Editing a helical minibinder against a NUDIX hydrolase

The chemical problem at this site is that greasy and polar groups lie side by side. The target, a NUDIX hydrolase from a Gemmatimonadota bacterium, presents strands carrying phenylalanine and valine among threonines, acids and bases. A binder has to cover the nonpolar parts without burying polar groups that have no partner. All structures and binding effects here are model predictions, not experimental measurements.

Target sequence: MSRRRNLSGTADARDGRNPRPSPRVERSAGGVVVRPLGGSWHALLIRDPYGKWSLPKGHIEGGESLREAALREVEEETGIRPEVVGPKIDTVDWTFRKDDETVHKFCTFFLMRSRNGEPVPQTEEGITACTWLPMPDAASRVAYADTRNVVLRAGDKIAEAGW

Starting binder, 77 residues: MTREEEERRDFIYGGFAVMLNALSEEDNQEALEEFAEAMARGDDPLEFLIRLAEKYRGNPALQRAFDDFMREYRRRQ

The binder meets the target with its first two helices and the loop between them. Each round edits the best design so far, called the parent.

Round 1 is L32K, which comes out far behind in the prediction. Leu32, on the binder's second helix, lies against the target's Arg27 and Phe106. With lysine there, the complex has no reliable pose. A positive charge next to an arginine and an aromatic ring is probably a poor substitute for a branched hydrocarbon.

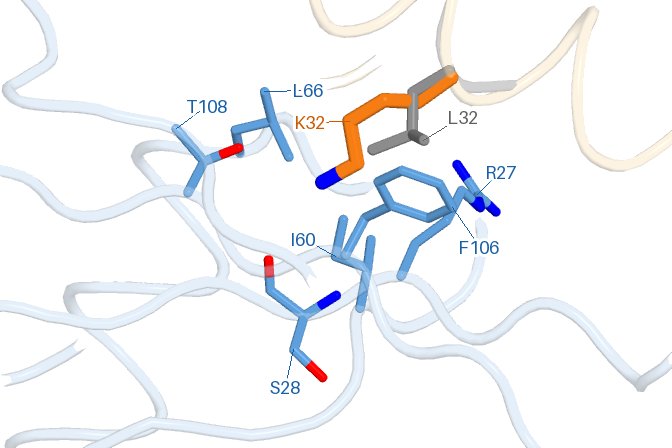
L32K overlaid on the parent's pose near target Arg27, Leu66 and Phe106, with the old side chain gray, the new one orange and target residues blue. Only one of the repeated predictions is pictured each time, with dashes for its possible hydrogen bonds; the discussion ignores those that don't recur across predictions.

Round 2, F35R, is predicted to destabilize the complex severely. The binder's Phe35, one turn further along, rests on the target's Val25 and Phe106, and the arginine variant cannot be placed with confidence. Neither target residue offers a countercharge, so the likely cost is trading a well-buried ring for a group that needs water.

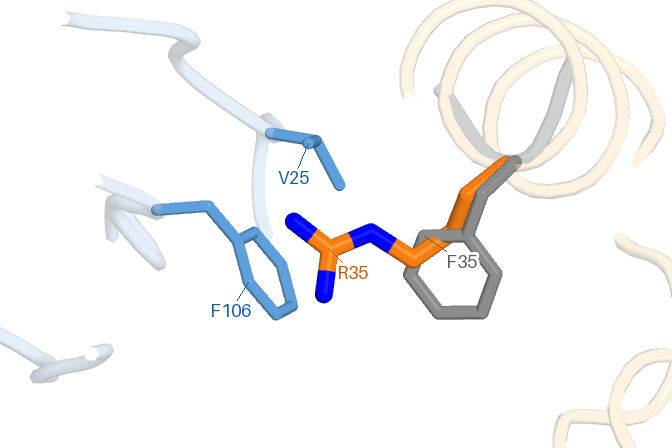
F35R overlaid on the parent's pose, beside target Val25 and Phe106.

With N28A in round 3, the modelled interface improves. Asn28, early in the second helix, touches the target's Lys88 and hydrogen bonds to its Thr91. Alanine only grazes Lys88, but the binder's Leu20 now meets Thr91 and makes a backbone hydrogen bond to Lys88. The smaller residue may let its neighbors settle better, outweighing the lost bond. N28A is carried forward.

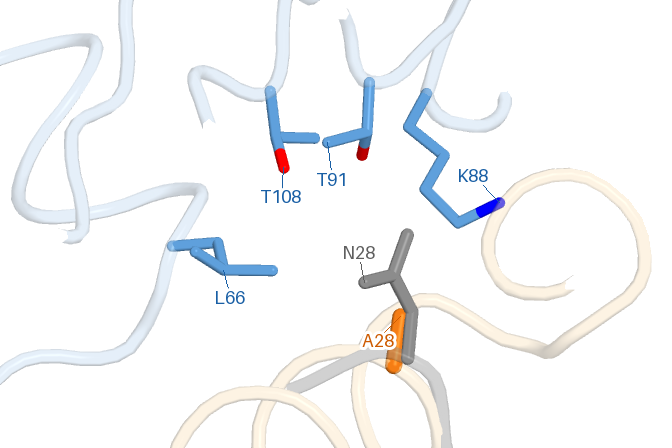
N28A with target Leu66, Lys88, Thr91 and Thr108.

E25D, in round 4, outperforms the parent in silico. Glu25, near the start of the second helix, forms a salt bridge with the target's Arg67 and leans on Phe110. Aspartate keeps the Phe110 contact but, in this model, exchanges the salt bridge for packing against the target's Pro87 and Lys88 and a hydrogen bond to the Lys88 backbone. The shorter acid seems to fit that loop better, and it joins the parent.

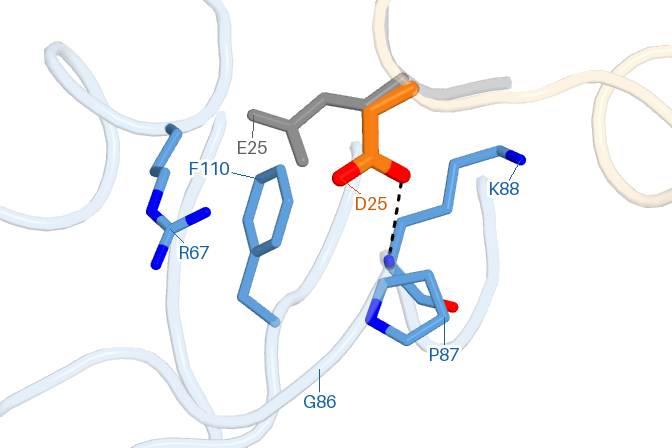
E25D among target Arg67, Pro87, Lys88 and Phe110.

Round 5 tries L32A, and the modelled interface deteriorates sharply. In the current parent, Leu32 spans the target's Arg27, Leu66 and Phe106, whereas alanine leaves no convincing pose. Since this edit adds no charge, the results for lysine and alanine together suggest that the position needs real hydrophobic bulk.

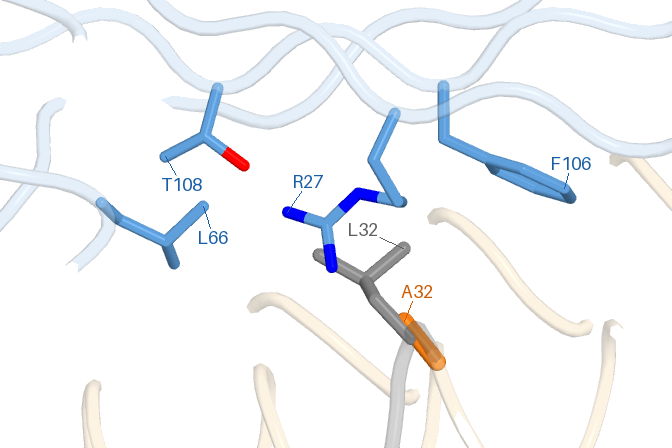
L32A with target Arg27, Leu66, Phe106 and Thr108.

Round 6, R3E, leaves the prediction about level. At the beginning of the binder's first helix, neither arginine nor glutamate keeps a lasting contact with the target, which plausibly explains why reversing the charge matters so little. Arg3 stays.

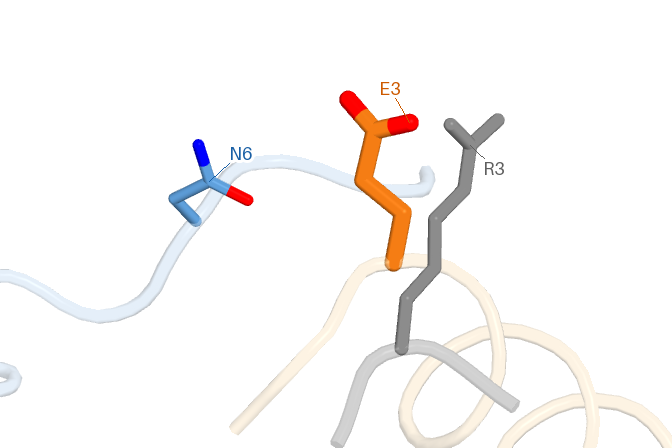
R3E and target Asn6.

In round 7, Q29P is computed to be strongly unfavorable. The binder's Gln29 lies along the target's Ser65 and Leu66 and hydrogen bonds to the backbone of Glu64 and Leu66. Proline retains only the packing on Leu66. Nearby, the binder's Asp25 and Ala28 lose their packing on the target's Pro87–Lys88 loop, although Asp25 gains a salt bridge to Lys88 and Asn21 gains contacts with target Thr91. Proline lacks a backbone NH and may distort the second helix, displacing its neighbors.

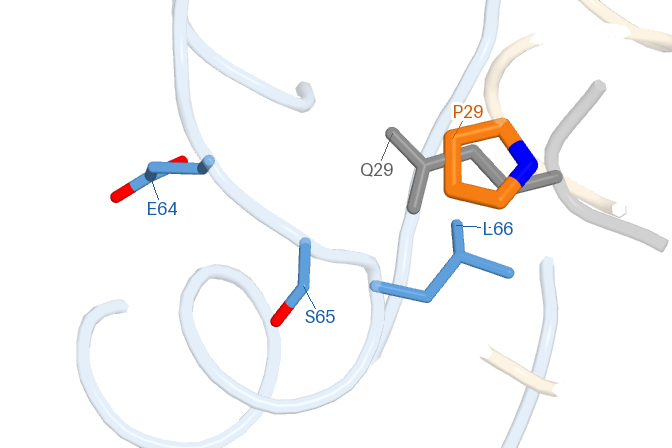
Q29P beside target Glu64, Ser65 and Leu66.

Round 8 brings S24W, which underperforms badly in silico. Ser24, in the loop between the helices, only brushes the target's Lys88, while tryptophan lies against its Pro87. The contacts do not explain so large a setback. One possibility is that serine helps start the second helix, as it often does at such positions, and a bulky indole cannot.

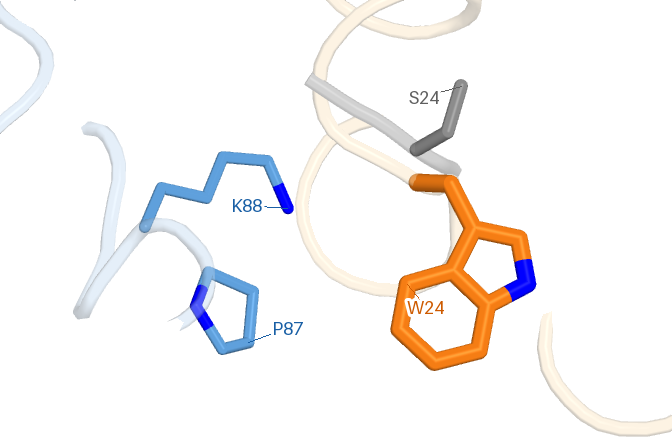
S24W with target Pro87 and Lys88.

A17F, in round 9, is predicted to destabilize the complex greatly. Ala17, on the first helix, sits against the target's Asp93 and Phe106, and no dependable pose emerges with phenylalanine. Another ring near Phe106 might sound attractive, but where a methyl group already reaches the strands, there is probably no room for one.

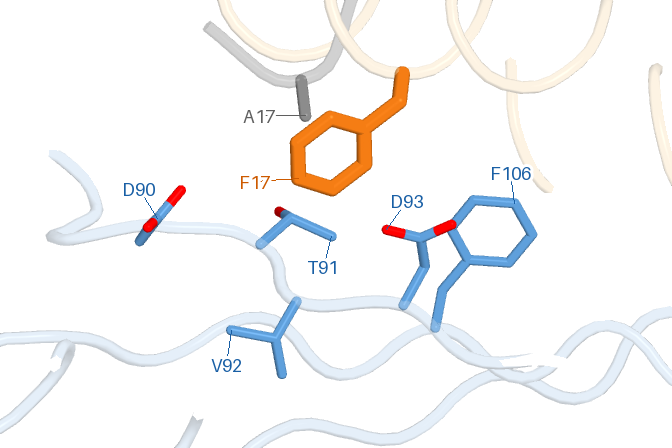
A17F with target Asp90, Thr91, Val92, Asp93 and Phe106.

Round 10 is L20A, and the computed result hardly moves. Leu20, late in the first helix, covers the target's Thr91 and hydrogen bonds to Lys88 through its backbone. Alanine makes only glancing contact with Lys88, while the binder's Asn21 picks up a backbone hydrogen bond to that lysine. The bond can apparently pass to a neighbor, and the leucine side chain seems dispensable. The parent is unchanged.

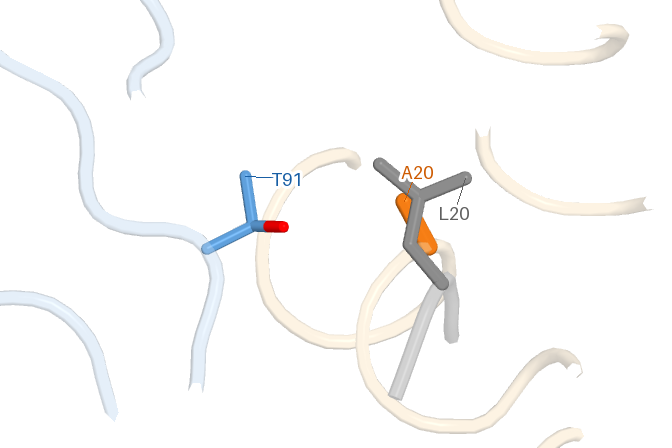
L20A next to target Thr91.

Q29E, in round 11, is computed to be roughly neutral. Like glutamine, glutamate packs along the target's Ser65 and Leu66, and the hydrogen bond to the Leu66 backbone remains. The bond to Glu64 goes, as does a salt bridge from binder Glu33 to target Arg27. Neither appears essential, and Gln29 is kept.

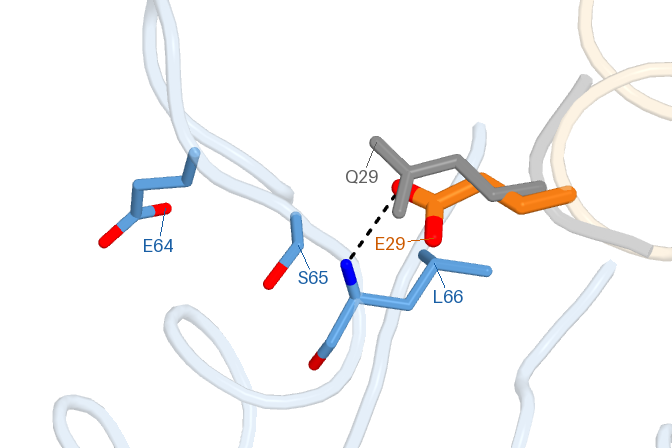
Q29E alongside target Glu64, Ser65 and Leu66.

Round 12, D25N, falls far behind the parent in the prediction. The binder's Asp25 nestles against the target's Pro87, Lys88 and Phe110 and bonds to the Lys88 backbone, but with asparagine the binding pose becomes uncertain. The two side chains are almost the same size, which points to the carboxylate. It is a stronger hydrogen bond acceptor and complements the target's nearby Arg67 and Lys88, an advantage the original glutamate would share.

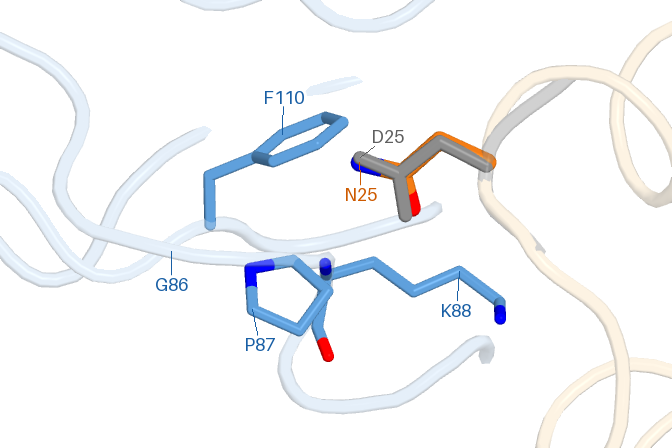
D25N overlaid on the parent's pose, with target Gly86, Pro87, Lys88 and Phe110.

With Q29L in round 13, predicted binding is about the same. Leucine keeps the packing on the target's Ser65 and Leu66 without either of glutamine's hydrogen bonds, and the binder's Asp25 trades its contact with target Pro87 for a salt bridge to Lys88. So those hydrogen bonds look optional, and proline's trouble more likely comes from helix geometry or reduced packing. The edit is not adopted.

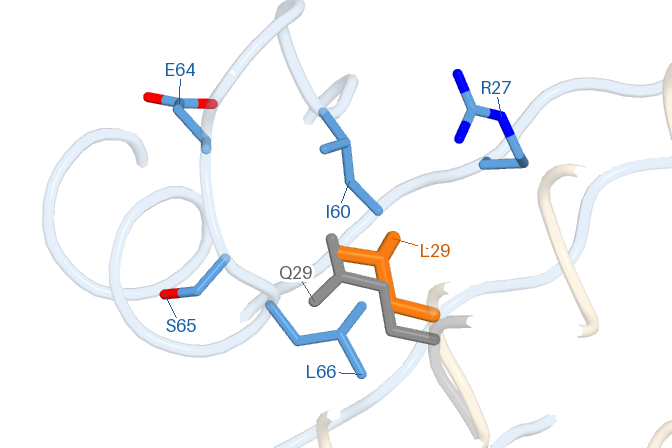
Q29L with target Arg27, Ile60, Glu64, Ser65 and Leu66.

Round 14 tests E6D, which neither gains nor loses appreciably in silico. Glu6, on the first helix, forms a salt bridge with the target's Arg20, while the shorter aspartate holds no consistent contact. An ion pair to a loop at the edge of the site probably adds little, since water competes for both charges. Glu6 remains.

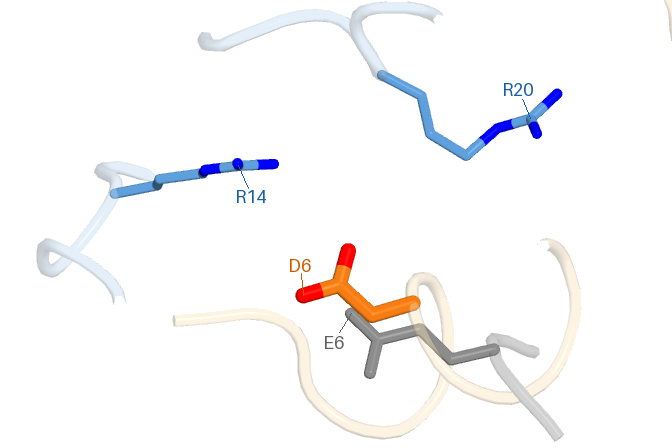
E6D with target Arg14 and Arg20.

In round 15, D10I comes out ahead in the prediction. Asp10, on the first helix, only skims the target's Asp93, Thr95 and His104, whereas isoleucine packs against Thr95. The binder's Met1 also settles onto the target's Arg20 and Ser22, with a backbone-to-backbone hydrogen bond to Arg20. In exchange, binder Arg9 leaves target Pro23, Tyr13 leaves Phe106, and Gln29 loses its bond to Glu64. The benefit plausibly comes from covering the threonine's methyl group and removing an acid from beside Asp93. This becomes the new parent.

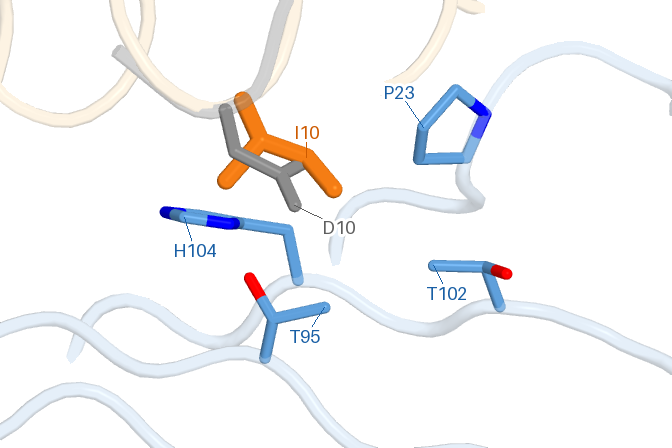
D10I with the earlier binder overlaid on the new pose, near target Pro23, Thr95, Thr102 and His104.

Round 16 applies R3E to this parent, and the computed effect is negligible. The binder's Arg3 now lies close to the like-charged target Arg20, and glutamate instead touches the target's Leu7. Relieving that repulsion might be expected to help, but these residues are probably mobile enough to avoid each other. Arg3 is retained.

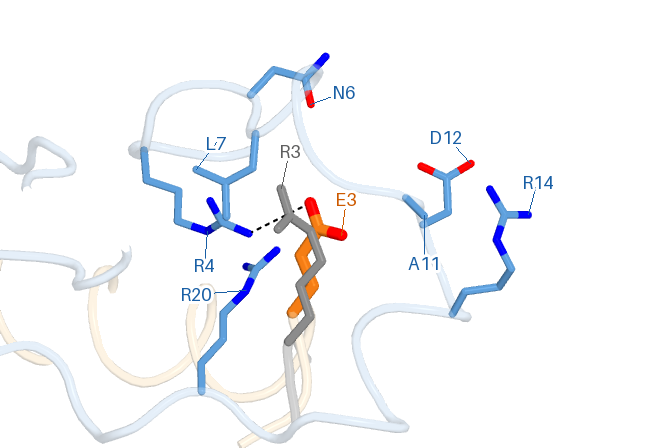
R3E with target residues including Leu7, Arg14 and Arg20.

T2G, in round 17, ends up on a par with the parent in the prediction. Thr2, just before the first helix, makes fleeting contact with the target's Arg17 and Arg20, and glycine has no stable partner. The binder's Met1 lets go of target Arg20 and Pro23, while its Glu6 and Arg9 hydrogen bond to Ser22 and its Ile10 reaches Pro23. This end of the binder seems to have several equivalent arrangements, and the parent stands.

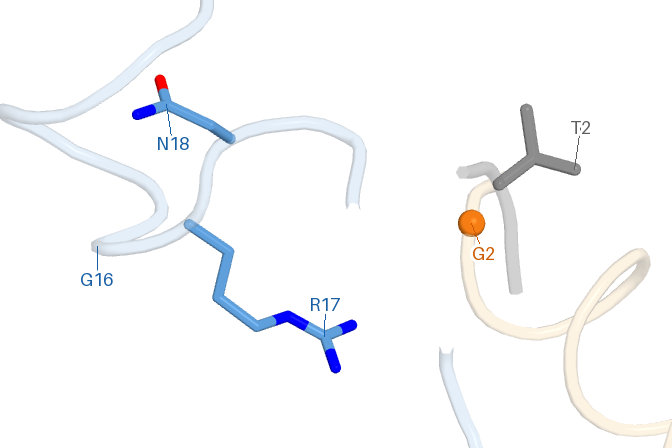
T2G near target Gly16, Arg17 and Asn18.

The best design overall is N28A+E25D+D10I. It comes out far ahead of the starting binder in the prediction, and its interface is modelled with confidence.

Final binder: MTREEEERRIFIYGGFAVMLNALSDEDAQEALEEFAEAMARGDDPLEFLIRLAEKYRGNPALQRAFDDFMREYRRRQ

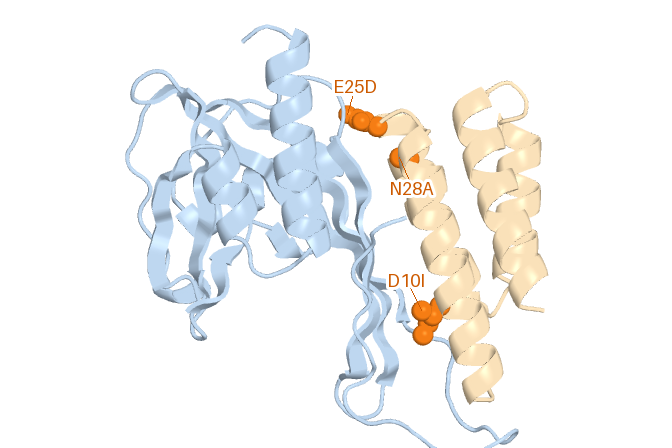
The final complex, with the target pale blue, the binder pale orange and the side chains that differ from the start as orange spheres.

What the predictions favor against this target is a closely fitted nonpolar cover over its Val25 and Phe106. The binder's Leu32 and Phe35 supply hydrophobic bulk, and Ala17 appears to need to stay small. Phe16, Ala36 and Met39 complete that patch in the model, though none was edited. Beside it, the predictions prefer isoleucine to aspartate at binder position 10, facing target Thr95.

Around the target's Lys88, they favor an acid at binder position 25, ideally aspartate, which in the final model both bonds to the Lys88 backbone and pairs with Arg67. A small residue suits position 28, and serine is best left at 24. Position 29 accepts glutamine, glutamate or leucine along the target's Ser65 and Leu66, while positions 2, 3, 6 and 20 tolerate the edits tried.

The changes to avoid, as computed, are positive charge at binder positions 32 and 35, shrinking Leu32, large rings at 17 or 24, proline at 29, and neutralizing Asp25.